The target was the phosphocarrier protein HPr from Pseudomonadota: MVAWSSTVLERNVTVINRLGLHARASSKLVQLLSSYRAQAFLAARGREVNAKSIMGVMLLAAAQGSTLTLRIDGEDELAAMDAAVALFERYFDEGG

The starting binder was a nanobody of 112 residues: EVQLVESGGGLVQAGGSLRLSCVASGIDISGDELAWYRQPPGNERDWVATIAKGMTFYADSVKGRFTVSRDNAKNTLYLQMNSLEPEDTATYYCWDQLYQIWGQGTLVTVSS

The site was largely helical, spanning HPr A23, S27 and Q31 and the stretch from N50 to M58. The binder met it with framework residues Y37, R45 and W47, E33 in CDR1, much of CDR2, and Q97 and Q100 in CDR3. Numbering runs sequentially along each chain, without an antibody scheme. All complexes were modelled, and the binding outcomes drawn from them are predictions rather than measurements. Each trial mutated the template, the best binder up to that point.

The first trial combined M55V and Q100S. Binder M55, in CDR2, lay against HPr's own M55, while Q100 hydrogen-bonded to HPr K52. I would call the pair a predicted winner, and it became the template. Neither new residue kept a steady contact, and binder W47 exchanged HPr S27 for M58. The contacts did not explain the gain, and neither mutation could be credited alone.

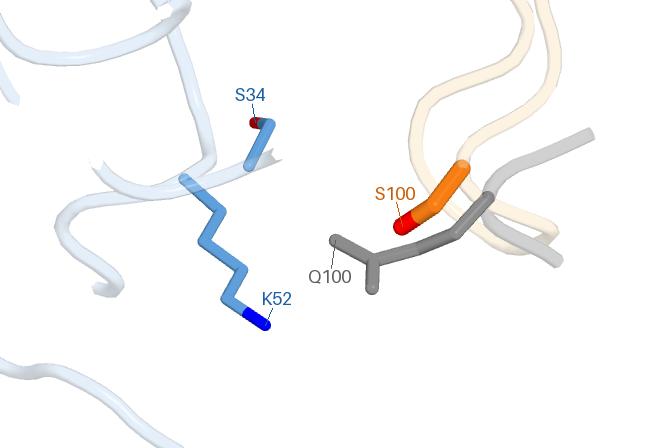
Q100S near HPr S34 and K52, with the old side chain gray, the new one orange and target residues blue. These views use one predicted model apiece and draw its polar contacts as dashes; some don't hold up in repeat predictions, and the text doesn't count them.

Next came E33Q with A52M. E33 hydrogen-bonded to HPr S53 and the backbone of I54, and A52, in CDR2, touched HPr M55. In the model, the pair probably impaired binding severely, and no reliable complex emerged. Either the lost charge or the added bulk could have been responsible.

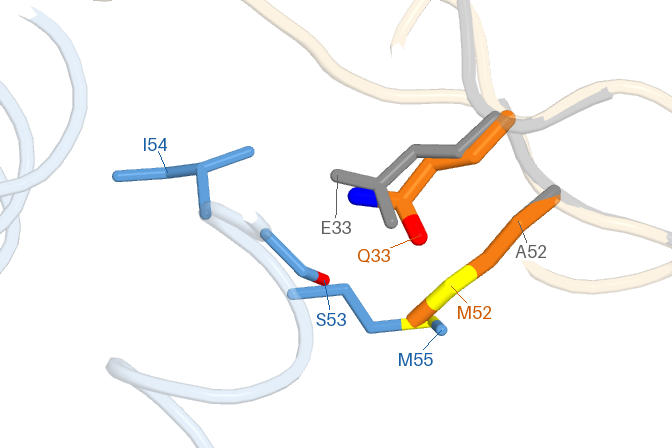
E33Q and A52M laid onto the template's pose, with HPr S53, I54 and M55.

E33R and F57P altered the same hydrogen-bonding glutamate and a CDR2 phenylalanine resting against HPr M55. The prediction was a large regression from the template, with no dependable placement. Charge reversal and a proline's constraint on the backbone were both plausible causes.

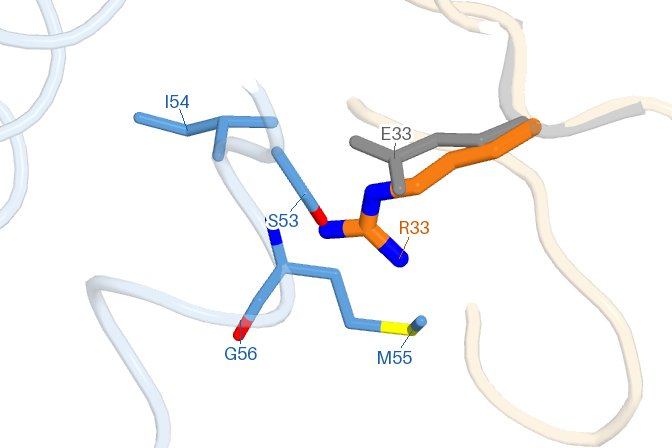
E33R laid onto the template's pose, with HPr S53 to G56.

A52G removed the methyl group of a residue in contact with HPr M55. As far as predicted binding went, it was detrimental, and the binder's position became uncertain. Glycine may have cost a small hydrophobic contact or loosened CDR2.

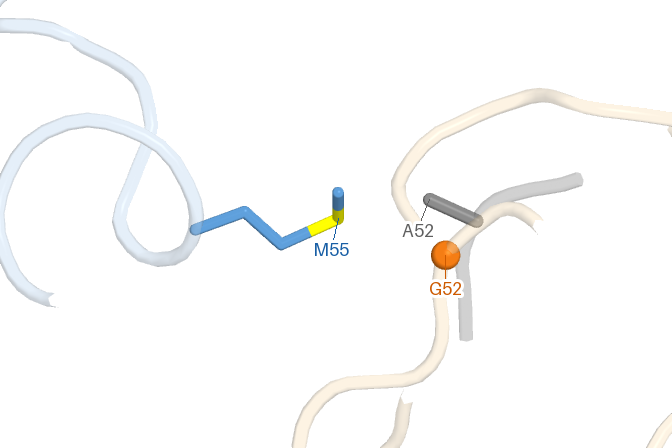
A52G beside HPr M55.

Q97Y replaced a CDR3 glutamine that, in this template, lay against HPr S53. The variant showed greatly reduced binding in the model and no convincing orientation. A rigid aromatic ring may have suited this polar spot less well than a flexible amide.

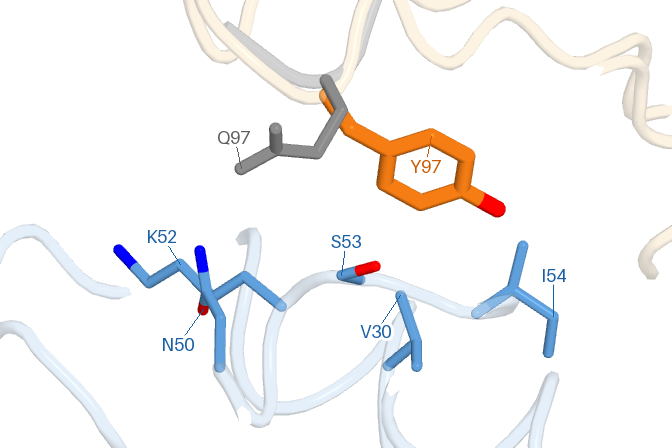
Q97Y among HPr V30, N50, K52, S53 and I54.

G54D changed a CDR2 glycine with no steady target contact. The model suggested that affinity stayed about where it was, and the template was kept. The aspartate also made no lasting contact, which probably explained the tolerance.

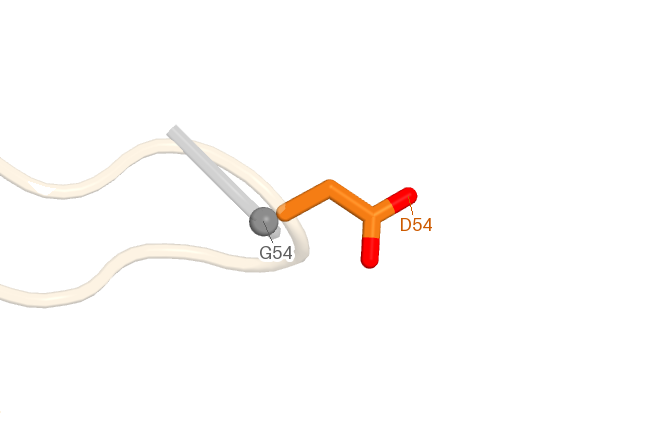
G54D, with no target residue near enough to be drawn.

F57E and W95D substituted acids for aromatics, F57 touching HPr M55 and W95, in CDR3, touching HPr V30. I would call the pair a heavy loser in predicted binding. The complex could not be modelled reliably, perhaps because charges now faced hydrophobic side chains, though the two effects could not be separated.

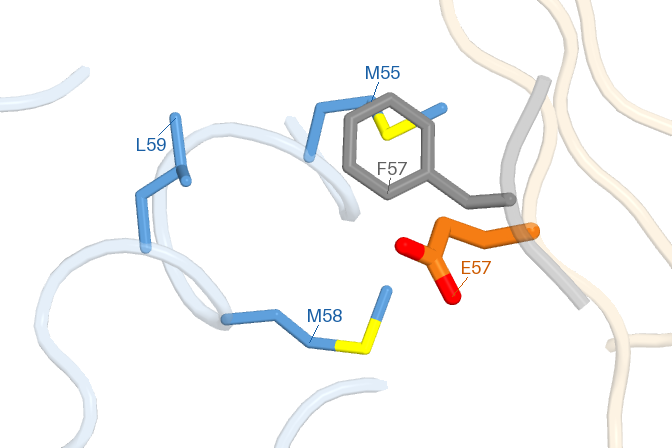
F57E near HPr M55, M58 and L59.

E33S changed only the glutamate bonded to HPr S53 and I54. It probably weakened binding greatly, according to the model, which found no trustworthy arrangement. A small neutral hydroxyl apparently could not stand in for the carboxylate.

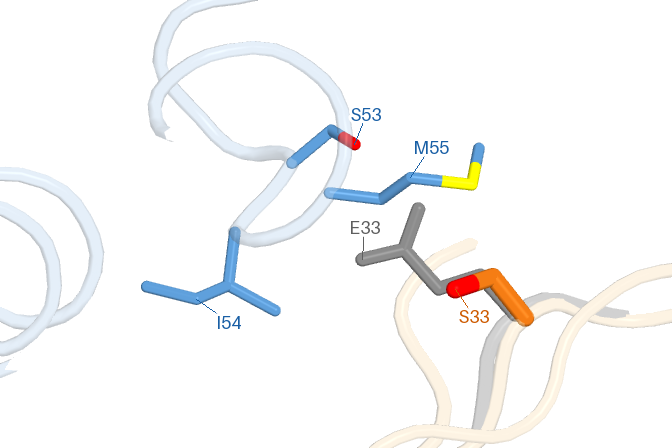
E33S laid onto the template's pose, with HPr S53, I54 and M55.

W95Q isolated the tryptophan next to HPr V30. It was a large predicted step back from the template, leaving the docking unresolved. Glutamine presumably lacked the broad nonpolar face needed to cover this part of the helix.

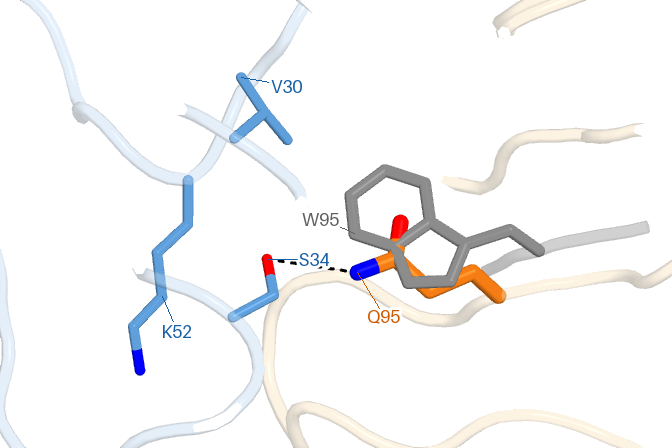
W95Q near HPr V30, S34 and K52.

A52F and Q97T changed the residues touching HPr M55 and S53, respectively. For predicted binding, the combination was detrimental, and no firm pose was obtained. Phenylalanine may have crowded the methionine, or threonine may have been too short to replace glutamine.

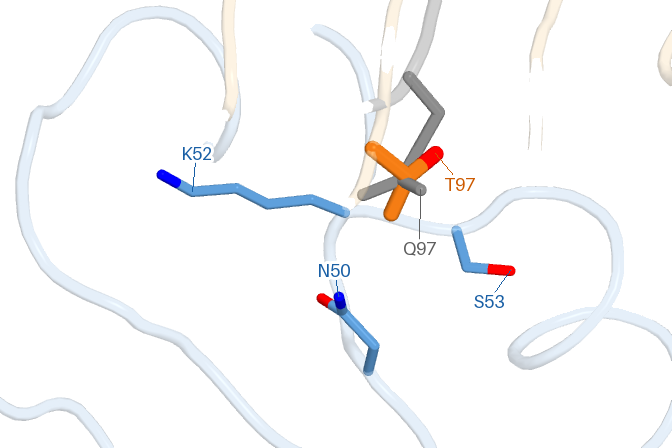
Q97T near HPr N50, K52 and S53.

Y99H exchanged a CDR3 tyrosine that had no regular partner on HPr. The variant showed essentially unchanged binding in the model and was not retained. Histidine likewise made no steady contact, suggesting that this position contributed little.

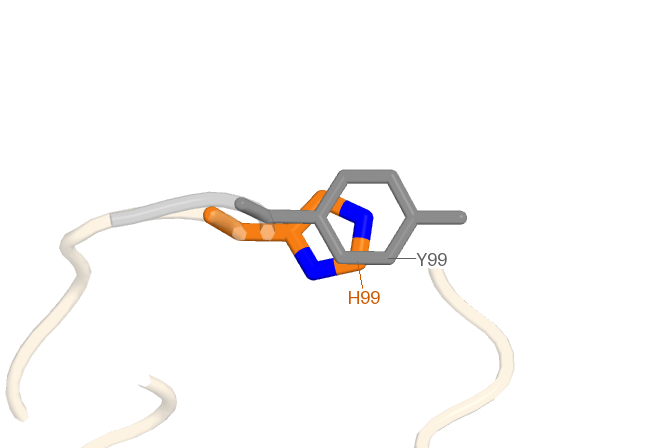
Y99H, with no target residue within drawing range.

E33Y put an aromatic ring in place of the glutamate at HPr S53 and I54. The model suggested a far lower affinity and could not place the binder with confidence. Like glutamine, arginine and serine before it, tyrosine lacked a negative charge, which pointed to the carboxylate as the important feature.

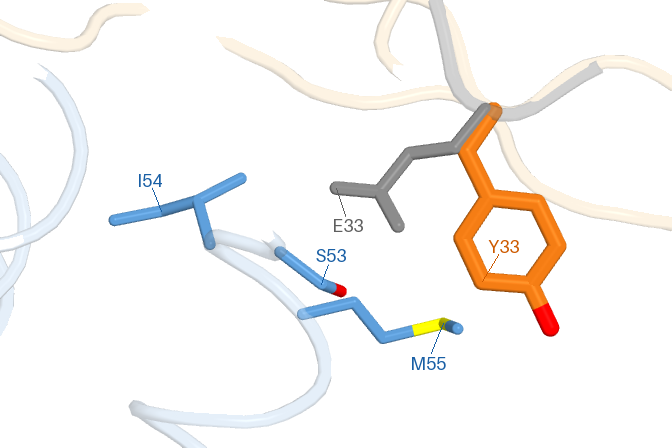
E33Y laid onto the template's pose, with HPr S53, I54 and M55.

T50W enlarged a CDR2 threonine that touched HPr I54. I would call it a large predicted winner, and it became the template. The tryptophan hydrogen-bonded to HPr S27 and lay against S27, V30 and I54. The pose shifted: binder W47 left HPr I54 and M58 for R24 and S27, F57 regained HPr M58, and R45 lost its backbone hydrogen bond to HPr Q31. The indole probably succeeded by bridging nonpolar residues on two helices while supplying a polar partner for the serine.

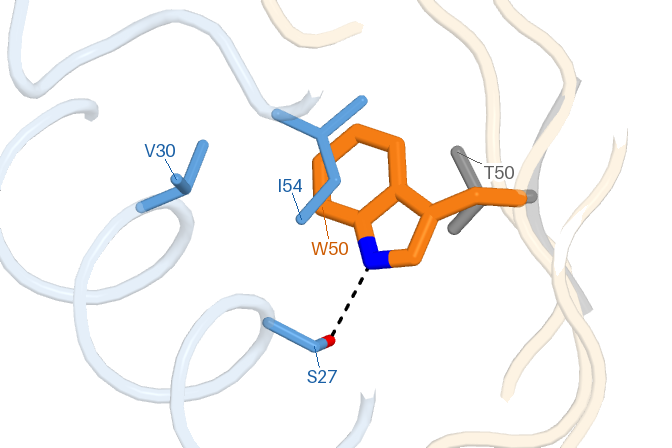
T50W with HPr S27, V30 and I54, the old binder laid onto the new pose.

E33D shortened the glutamate, still bonded to HPr S53 and I54, by one methylene. It probably improved binding, by the model's account, and was carried forward. Yet the aspartate only grazed S53 and I54, and binder A52 lost contact with HPr M55, so the contacts did not explain the gain. Alone among the substitutions here, it kept the negative charge, which may have mattered more than the hydrogen bonds, given the nearby HPr K52.

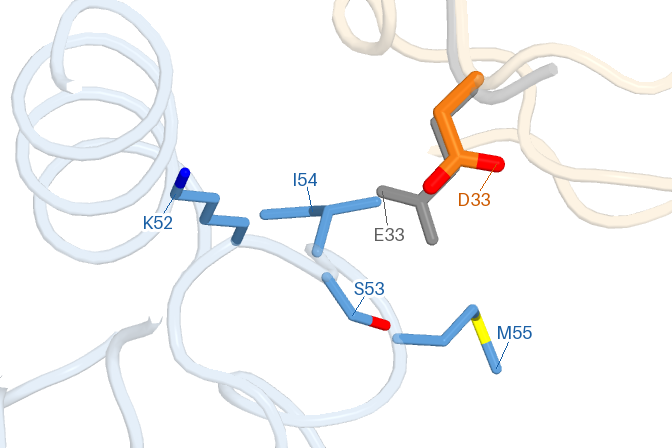
E33D near HPr K52, S53, I54 and M55.

V55G and Q97V followed. Binder V55 now touched HPr M55, and Q97 hydrogen-bonded to HPr S34 and the backbone of K52. The pair was a steep predicted regression, without a credible complex. Valine's side chain cannot form such bonds and glycine offers none to cover a methionine, so either could have contributed.

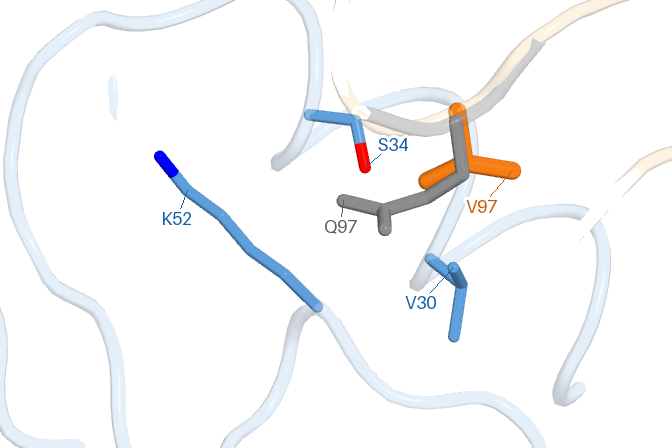
Q97V laid onto the template's pose, with HPr V30, S34 and K52.

W95F and S100D both lay in CDR3, where W95 now rested against HPr Q31 and S34, and S100 brushed S34 and S35. In terms of predicted binding, they were strongly detrimental, and the orientation was left in doubt. The smaller ring may have covered too little of the helix, or the new charge may have been poorly accommodated.

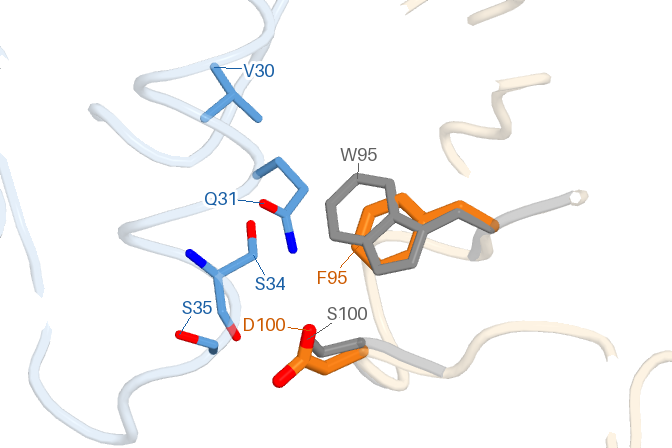
W95F and S100D laid onto the template's pose, with HPr V30, Q31, S34 and S35.

W50T restored threonine in place of the tryptophan spanning HPr S27, V30 and I54. The variant showed much reduced binding in the model, with no secure placement. The indole thus appeared to remain important with D33 present.

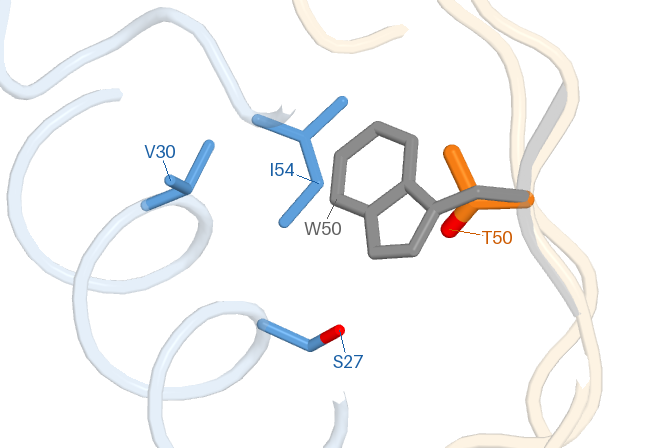
W50T laid onto the template's pose, with HPr S27, V30 and I54.

The best design carried E33D, T50W, M55V and Q100S, and was predicted to bind far better than the starting nanobody, with moderate confidence in its interface: EVQLVESGGGLVQAGGSLRLSCVASGIDISGDDLAWYRQPPGNERDWVAWIAKGVTFYADSVKGRFTVSRDNAKNTLYLQMNSLEPEDTATYYCWDQLYSIWGQGTLVTVSS

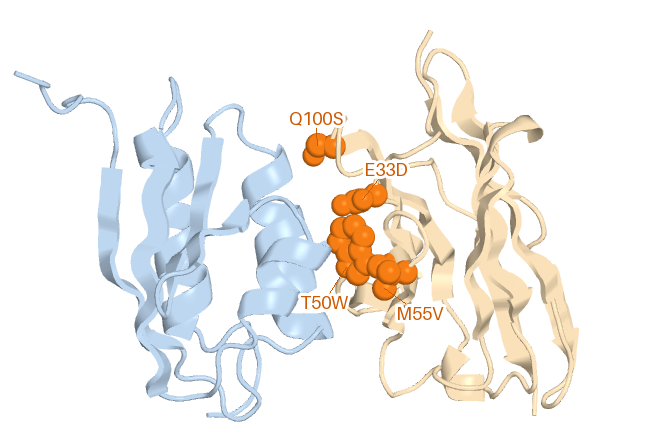
The final complex, with HPr pale blue, the binder pale orange and side chains differing from the start as orange spheres.

Against HPr, the predictions favored a tryptophan at binder position 50, reaching target S27, V30 and I54, and an acid at 33, with aspartate preferred once W50 was present. They also favored keeping W95 against target Q31 and S34, and Q97 as a flexible polar partner for target S34 and K52. Binder V55 and F57 gave hydrophobic cover to target M55, with F57 also reaching M58, although neither was tested alone. The framework, never mutated, supplied W47 against target A23, R24 and S27, Y37 and W102 against target Q31, and a salt bridge from D46 to target R24; binder E44 remained near the like-charged target D93. Binder positions 54 and 99 each tolerated a substitution without predicted gain. The predictions disfavored losing the charge at 33, shrinking W50 or W95, and placing tyrosine at 97 or glycine at 52.